The target is the regulatory protein BlaI from Roseburia: MKNIELSACEEMIMTIIWNNEAELDLAAVMTQTNERYHTAWKPQTVSTFLARAKKKGFLASYQKGRYSYYQPLVSKEEYRKMKLLALLTQFYDNDREAMKKDIMA

The starting binder is a nanobody, numbered sequentially along its chain: EVQLVESGGGLVQPGGSLRLSCVGSGRLSDFIWMGWYRQAPGQEPEFLARILSDGRIFYADSVKGRFTISRDLAKSTVYLQMDYLKPEDTAVYYCNAGPYSPTGDAWGQGTQVTVSS

Folding the sequences together gives this model.
């Protein structure tokens, strides 16, 4: 089984959720994603990406009154570590010093 | 390197129950979370349940109330109790632990669950 990964669009939505300390509903996720990334996504599009992130295990939803709110199941820090390790393996052949050199240069 | 081995799959009638086990080798405490996914033919993998190192448990809406995740750290084992099984639950079930390791998450090889009369 290969690693479960977010798509670029899913990462955009997750970034909005991770960078917001307040809980967000669908409308808030859509508005903030469109503002930050200069998109014009409609609610159905955002709902699709949220559902995919949920199905992949990066996101949960819960009901609060009439609205669904979203909670990350993987923290931003954990996700960053996963991405760094993937880069290290794929492009640096596990040479941490080479990767460090590129970052610090 | 941690290896995960699933067992407990099989054929069951609708409404029946199965209990899946996932035995790990090595340092399960090194993972932030352990959980279960499933994959039906031609479908993307679907998250089912996760238990975090701090004991918090999360379920996908599709299985909430029917599936129960648990673990026994002394036996390096994670369980998935599946009740009220439906034909839609037919899939290969995978145990997963992560995020950890420079090579990604740990995955089992999968165990087939078939719900059919």
């Amino acid at each position: 089984m290969k690693n479960i990964e977010l798509s670029a669009c899913e990462e955009m939505i997750m970034t909005i959720i991770w960078n917001n300390e307040a809980e967000l509903d669908l409308a808030a996720v859509m508005t903030q994603t469109n503002e930050r990334y200069h998109t014009a996504w409609k609610p159905q599009t955002v709902s699709t990406f949220l559902a995919r992130a949920k199905k992949k295990g990066f996101l949960a939803s819960y009901q609060k009154g009439r609205y669904s709110y979203y909670q990350p199941l993987v923290s931003k820090e954990e996700y960053r570590k996963m991405k760094l390790l993937a880069l290290l393996t794929q492009f640096y052949d596990n040479d941490r010093e080479a990767m460090k050199k590129d970052i610090m240069a | 390197e941690v290896q995960l081995v699933e067992s407990g799959g099989g054929l069951v009638q609708p409404g029946g129950s199965l209990r899946l086990s996932c035995v790990g080798s090595g340092r399960l405490s090194d993972f932030i979370w352990m959980g279960w996914y499933r994959q039906a033919p031609g479908q993307e993998p679907e998250f089912l349940a996760r238990i975090l190192s701090d004991g918090r448990i999360f379920y996908a809406d599709s299985v909430k109330g029917r599936f129960t995740i648990s673990r026994d750290l002394a036996k390096s084992t994670v369980y998935l109790q599946m009740d009220y099984l439906k034909p839609e639950d037919t899939a290969v079930y995978y145990c997963n632990a992560g995020p950890y390791s420079p090579t990604g998450d740990a995955w089992g090889q999968g165990t087939q669950v078939t719900v059919s009369s």

Every structure and binding change below comes from a computational model, and none has been measured.

## An aromatic swap in CDR1

The binder's Trp33 only grazes BlaI's Val74. Does W33Y weaken or strengthen the association? It is predicted to do neither, so the starting design remains the template, the design on which the next mutations are made.

Tyr33 brushes the target's Val74 and Glu78, while the binder's Pro99 loses contact with BlaI's Met82. Neither ring seems engaged enough here to matter much.

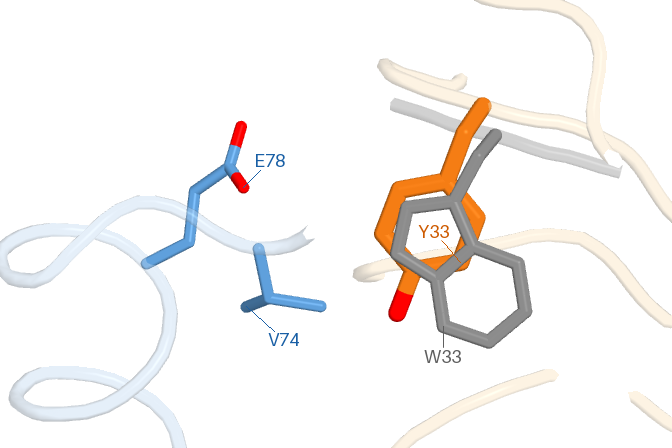
W33Y beside BlaI's Val74 and Glu78, with the old side chain in gray, the new one in orange and target residues in blue. These views use one predicted model apiece and draw its polar contacts as dashes; the text follows the consensus of the predictions, so the two can differ.

## Reworking CDR3

In CDR3, Pro99 rests on BlaI's Met82, Pro102 and Asp105 make backbone hydrogen bonds to its Thr89 and Asn3, and Gly104 skims that same Asn3. Does P99Y+P102G+G104A+D105A retain, exceed or fall short of the template's binding? It retains it in the model, and the template stays.

The pose shifts, both hydrogen bonds vanish, and the binder's Ile32 leaves BlaI's Glu78. The new residues make glancing contacts at most, which suggests that the original loop contacts contribute little.

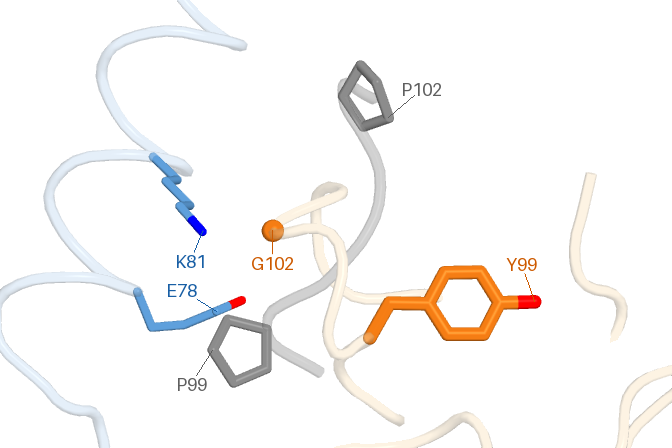
P102G and P99Y near BlaI's Glu78 and Lys81, with the old binder laid onto the new pose.

## A mutation in each loop

The binder's Ile32 leans on BlaI's Glu78, Arg50 in CDR2 hydrogen-bonds to the target's Gly57 backbone, and Asp105 bonds to the target's Asn3. Would I32L+R50G+D105N make a stronger or weaker binder? Neither: predicted binding is equivalent, and the mutations are set aside.

Leu32 keeps the Glu78 contact, but both hydrogen bonds go. In the shifted pose, the binder's Phe58 reaches BlaI's Gln71, which may offset the losses.

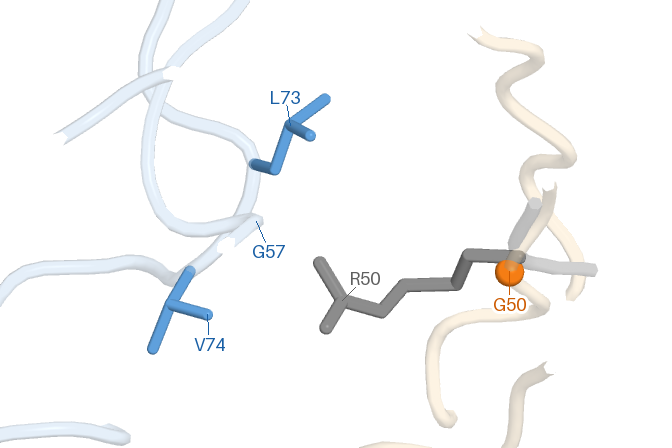
R50G with BlaI's Gly57, Leu73 and Val74.

## Redistributing the rings

Binder residues Ile32, Phe58 and Pro99 sit against BlaI's Glu78, Leu73 and Met82, respectively, and Gly104 just reaches its Asn3. Should I32F+F58I+P99I+G104Y go into affinity maturation? No, the set is predicted to undermine binding.

The model cannot place this candidate reliably, so there are no new contacts to interpret and no single mutation to blame.

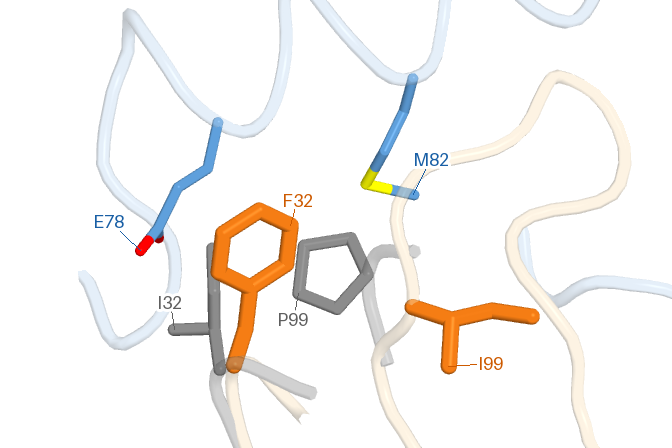
I32F and P99I near BlaI's Glu78 and Met82, with the variant laid onto the template's pose.

## Histidine at position 99

The binder's Pro99 lies against BlaI's Met82. What happens if we go with P99H alone? Predicted binding gets weaker, so proline stays.

No dependable pose emerges. Histidine is more polar than proline and restrains the backbone less, so it may suit this part of the loop poorly, though no contacts confirm that.

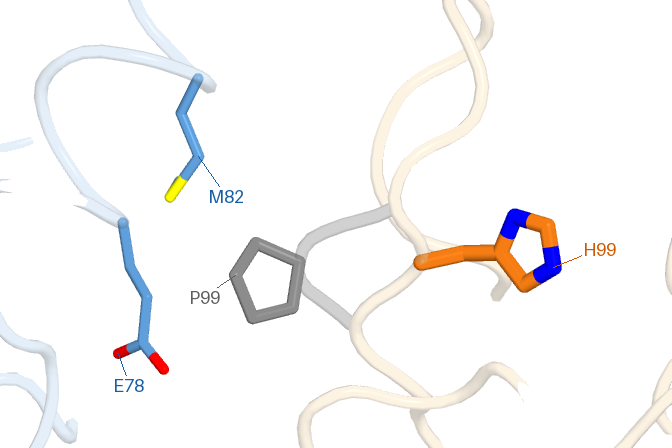
P99H near BlaI's Glu78 and Met82, with the variant laid onto the template's pose.

## Glutamine at position 50

The binder's Arg50 donates a hydrogen bond to the backbone of BlaI's Gly57. Does R50Q weaken or strengthen the association? It weakens it, according to the model, and is dropped.

The binder's placement becomes uncertain. Shorter, neutral glutamine might miss the bond, but that is unlikely to be the whole story, since the candidate containing R50G loses it at no net cost.

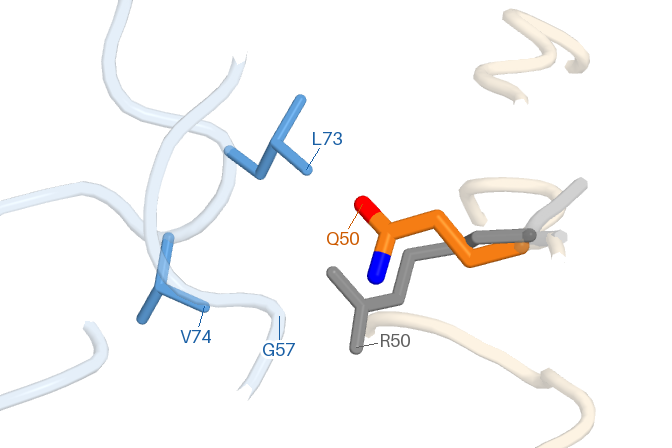
R50Q with BlaI's Gly57, Leu73 and Val74.

## An acid in CDR3

The binder's Ser101 lightly touches BlaI's Leu85. Does S101D match, exceed or fall short of the template? Its computed binding falls short, and serine is kept.

There is no trustworthy pose to inspect. One possibility is that a charged carboxylate, which is costly to strip of water, sits badly beside the greasy leucine.

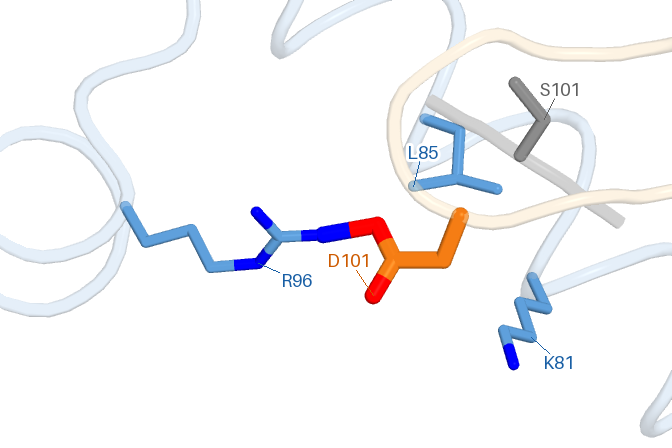
S101D with BlaI's Lys81, Leu85 and Arg96.

## Polar groups across the loops

On the binder, Ile32 contacts BlaI's Glu78, Trp33 grazes its Val74, and Asp105 bonds to its Asn3, while Ile57 in CDR2 has no lasting partner. Would I32K+W33Y+I57T+D105S bind more strongly or more weakly? Far more strongly, the model predicts. This candidate becomes the template, with all four mutations.

Lys32 forms a salt bridge with Glu78, and Tyr33 both presses against that glutamate and hydrogen-bonds to it. Thr57 and Ser105 make no stable contacts, and the binder's Pro45 and Pro99 let go of BlaI's Ile4 and Met82. Giving an acidic side chain a positive charge and a hydroxyl donor probably drives the gain. W33Y alone is neutral, however, so any benefit from tyrosine seems to depend on its companions.

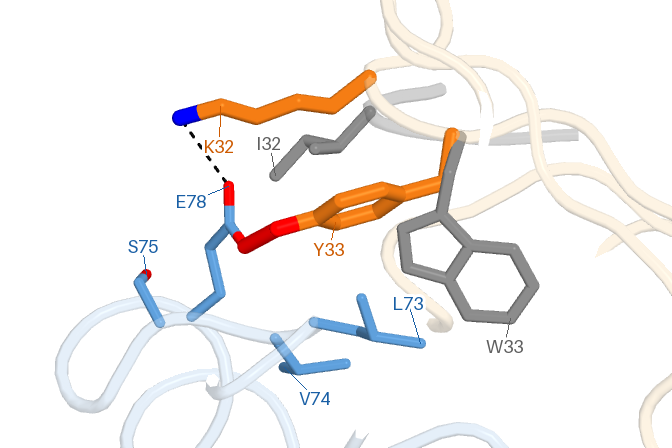
W33Y and I32K with BlaI's Leu73, Val74, Ser75 and Glu78.

## An acid in CDR2

The binder's Phe58 lays its ring against BlaI's Leu73. Does F58E belong in the maturation round? No, it is expected to undermine binding.

Glu58 finds no steady partner, and the binder's framework Phe47 also loses Leu73, although Pro45 regains the target's Ile4. The two rings appear to cover the leucine together, a job for which a charged side chain is poorly suited.

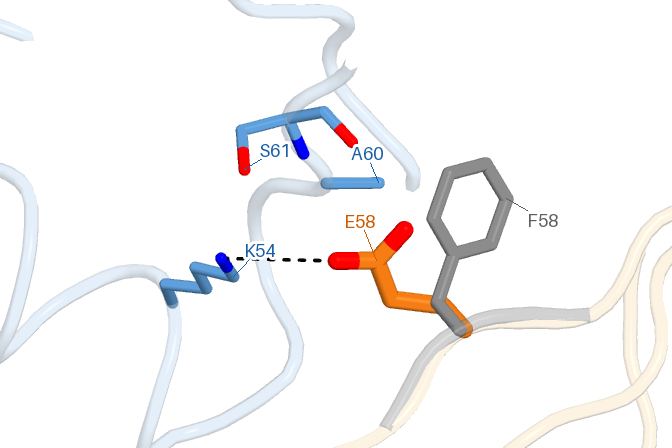
F58E near BlaI's Lys54, Ala60 and Ser61, with the old binder laid onto the new pose.

## Two arginines and an asparagine

The template's Tyr33 hydrogen-bonds to BlaI's Glu78, while its Ser101 and Pro102 have no consistent target contacts. What happens to binding with Y33R+S101N+P102R? It gets weaker in the prediction, so the template is unchanged.

Arg33 makes a salt bridge with Glu78, Asn101 stays unengaged, and the pose shifts. Arg102 ends up near BlaI's Arg96. Repulsion between those two positive charges is a plausible cause, though this candidate does not isolate it.

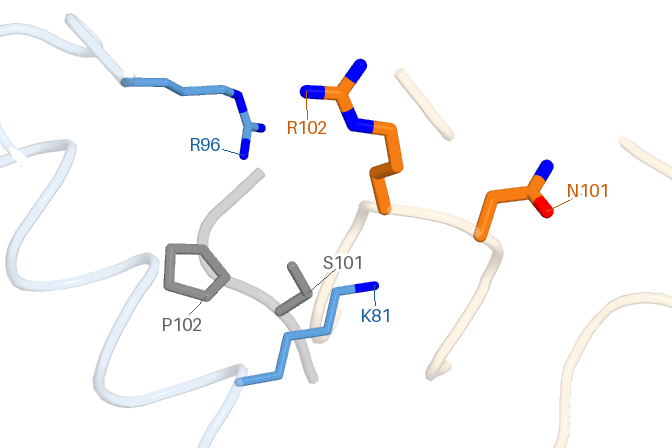
P102R and S101N near BlaI's Lys81 and Arg96, with the old binder laid onto the new pose.

## Alanine at position 103

Thr103 in CDR3 has no regular partner on the target at this stage. Does T103A loosen or tighten the association? Neither, by the model's estimate, and threonine stays.

Ala103 settles against BlaI's Met82, and the binder's framework Tyr37 gains packing against the target's Lys56. A methyl group suits methionine, but these additions are apparently too modest to register.

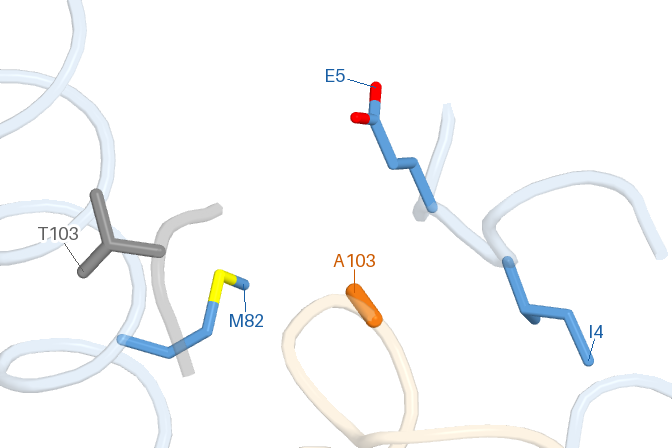
T103A near BlaI's Ile4, Glu5 and Met82, with the old binder laid onto the new pose.

## Exchanging bases and rings

The binder's Tyr33 bonds to BlaI's Glu78 and Arg50 to its Gly57 backbone. In CDR3, Tyr100 skims the target's Met82 and Ser101 is unengaged. Does Y33R+R50K+Y100F+S101P keep, beat or trail the template's binding? It is predicted to keep it, and is not carried forward.

Arg33 pairs with Glu78, Lys50 bonds to BlaI's Leu73 backbone, Phe100 nestles against its Lys81 and Met82, and Pro101 makes only light contact. This looks like an even trade. It also suggests that Y33R alone does not explain the setback with Y33R+S101N+P102R.

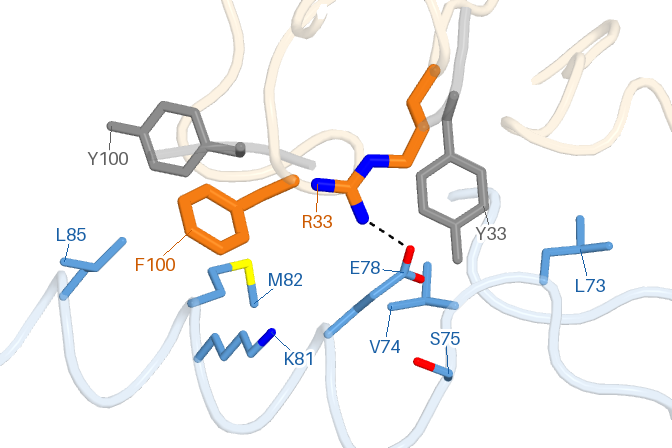
Y100F and Y33R with target residues including Glu78, Lys81, Met82 and Leu85.

## Tyrosine at position 99

In this template, Pro99 makes no lasting contact with BlaI. Would P99Y give a stronger or weaker binder? Stronger, the prediction says, and it becomes the new template.

Tyr99 has no steady target contact either, so the effect is probably indirect. The binder's Tyr37 and Pro45 gain packing against BlaI's Lys56 and Ile4, and CDR3 residues 101 to 103 now engage the target. Tyrosine may let the loop settle differently. Simply removing proline seems insufficient, given the weaker prediction for P99H on the starting design.

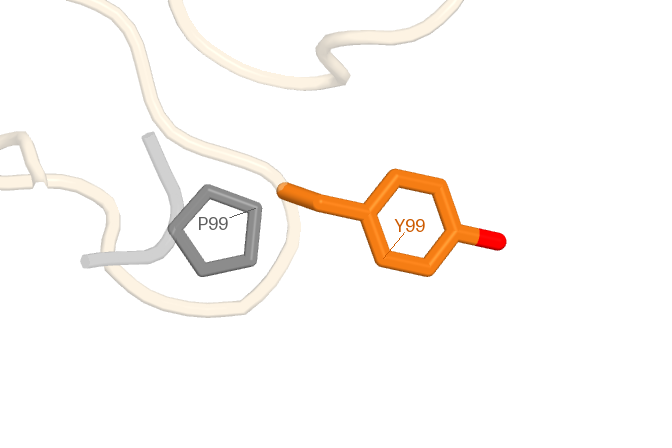
P99Y with the old binder laid onto the new pose and no target residue close enough to draw.

## A methyl group at position 104

The binder's Gly104 now has no stable contact with the target. Should G104A go forward into maturation? No, it is predicted to undermine binding severely.

Ala104 gains no partner, and neighboring Thr103 loses its hydrogen bond to the backbone of BlaI's Ile4. Glycine allows backbone angles that alanine resists, so this particular version of the loop may need it to position Thr103.

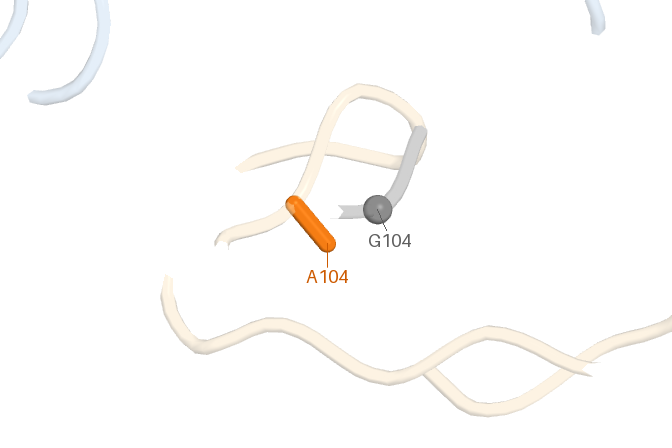
G104A, with no target residue close enough to draw.

## Two phenylalanines and two charges

The binder's Tyr33 and Arg50 bond to BlaI's Glu78 and Gly57, and Ser101 rests on its Met82. Thr103 bonds to the target's Ile4 backbone and sits against both Ile4 and BlaI's own Phe58. What happens if we choose Y33F+R50K+S101F+T103D? Modelled binding gets much weaker, and the template stands.

The pose shifts. Phe33, lacking a hydroxyl, loses the Glu78 bond, Asp103 gives up threonine's contacts, and the binder's Tyr100 leaves BlaI's Leu85. Lys50 picks up the target's Leu73, and Phe101 its Lys81, Leu84 and Leu85, evidently without making up the difference. Putting a charge where threonine meets hydrophobic residues may be especially costly.

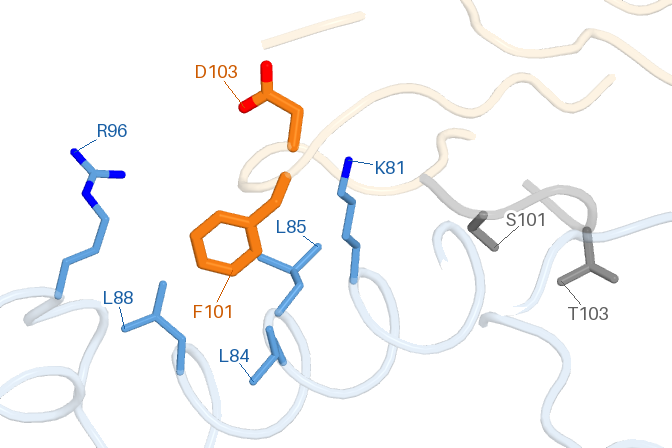
S101F and T103D near BlaI's Lys81, Leu84, Leu85, Leu88 and Arg96, with the old binder laid onto the new pose.

## Changing sizes in CDR2 and CDR3

The binder's Arg50 bonds to BlaI's Gly57, Pro102 fits against its Val74 and Met82, and Thr103 holds its Ile4 and Phe58. Does R50F+P102S+T103L weaken or strengthen the association? It weakens it greatly in the model, and none of the three is kept.

The candidate has no reliable placement. All three mutations replace residues that engage the target, so any or all could be responsible.

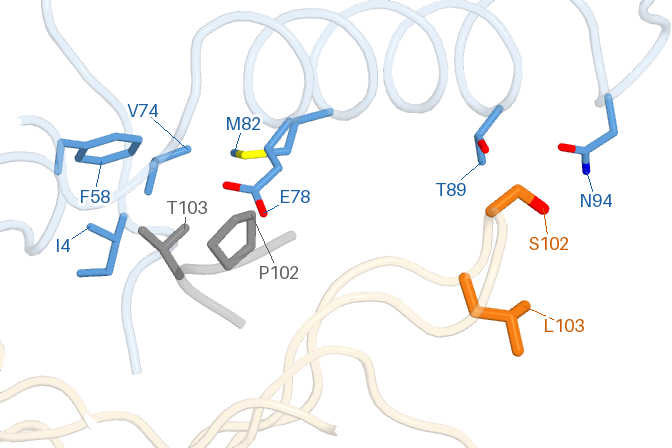
T103L and P102S near target residues including Ile4, Phe58, Val74 and Met82, with the variant laid onto the template's pose.

## Valine and a relocated glycine

The template still has Arg50 bonded to BlaI's Gly57, Ser101 against the target's Met82, and Gly104 without a partner. Does R50V+S101G+G104A retain, exceed or fall short of its binding? It is predicted to exceed it, and this candidate takes over as the template.

Val50 meets BlaI's Leu73, a good hydrophobic match. The binder's Tyr33 leaves Glu78 for the target's Val74 and takes over the bond to Gly57, perhaps using space vacated by arginine. Gly101 only brushes Val74, while Ala104 makes a backbone hydrogen bond to BlaI's Asn3.

G104A alone is predicted to be very damaging, so context clearly matters. The new glycine at 101 may restore the flexibility lost at 104, but the credit belongs to the three mutations together.

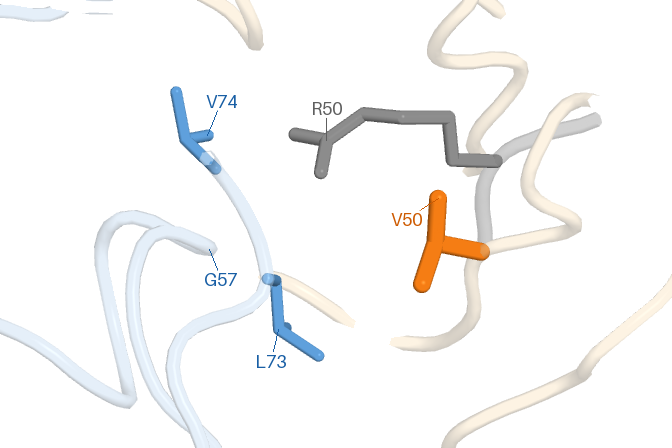
R50V with BlaI's Gly57, Leu73 and Val74.

## Glycine at position 102

The binder's Pro102 now tucks against BlaI's Ile4 and Phe58. Would P102G be a stronger or weaker candidate? Far weaker in predicted binding, so proline stays.

The model finds no convincing pose. Glycine removes both a nonpolar ring and a backbone restraint, and either could matter. The same mutation is tolerated within the early CDR3 rework, possibly because proline does not occupy this patch in the starting design.

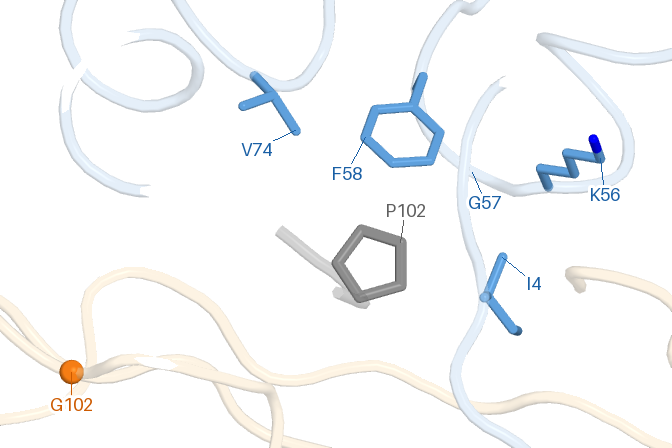
P102G near BlaI's Ile4, Lys56, Gly57, Phe58 and Val74, with the variant laid onto the template's pose.

## What BlaI wants from a binder

The best design is I32K+W33Y+R50V+I57T+P99Y+S101G+G104A+D105S. It has a confidently modelled interface and is predicted to bind far better than the starting nanobody.

Its sequence is: EVQLVESGGGLVQPGGSLRLSCVGSGRLSDFKYMGWYRQAPGQEPEFLAVILSDGRTFYADSVKGRFTISRDLAKSTVYLQMDYLKPEDTAVYYCNAGYYGPTASAWGQGTQVTVSS

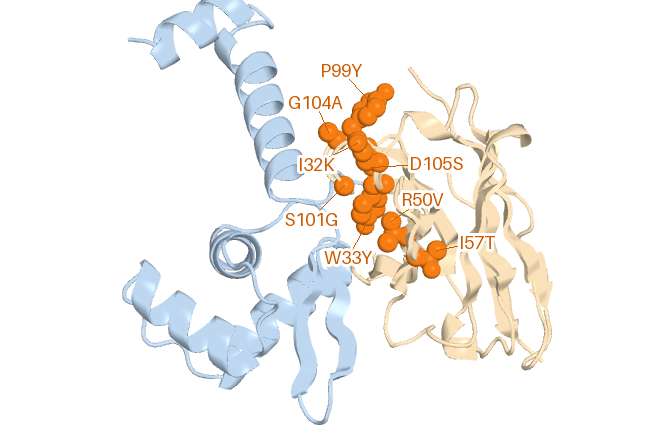
The whole final complex, with BlaI in pale blue, the binder in pale orange and side chains that differ from the start as orange spheres.

The predictions favor a binder that uses its framework as well as its loops. The binder's Tyr37 and Phe47 hydrogen-bond to the backbone of BlaI's Lys56 and Lys55, Asp61 pairs with the target's Lys54, and framework residues Pro45, Tyr94 and Trp107 gather around the target's Met1. These contacts are present at both start and finish, although no mutation tests them.

Around BlaI's Leu73, the model favors hydrophobic cover from the binder's Phe47, Val50 and Phe58. Position 33 suits tyrosine, which offers both a ring and a hydrogen bond donor. Lys32 arrives with the large predicted gain, but its salt bridge to BlaI's Glu78 is not among the final contacts, so its lasting role is uncertain.

In CDR3, the favored arrangement puts Tyr100 along BlaI's helix from Glu78 to Leu85 and Pro102 against the target's Ile4 and Phe58. The binder's Thr103 and Ala104 add hydrogen bonds to the target's Ile4 and Asn3. Tyr99 and a glycine at 101 or 104 appear to help by shaping the loop.

The predictions argue against an acid at binder position 58, glycine at 102 once that proline is seated, and G104A without its accompanying mutations. R50Q, P99H and S101D each fare poorly on the starting design, while arginine at 102 and aspartate at 103 are suspect only from combined mutations. Because the same mutation can fare differently as the loops rearrange, each is best judged again whenever the template changes.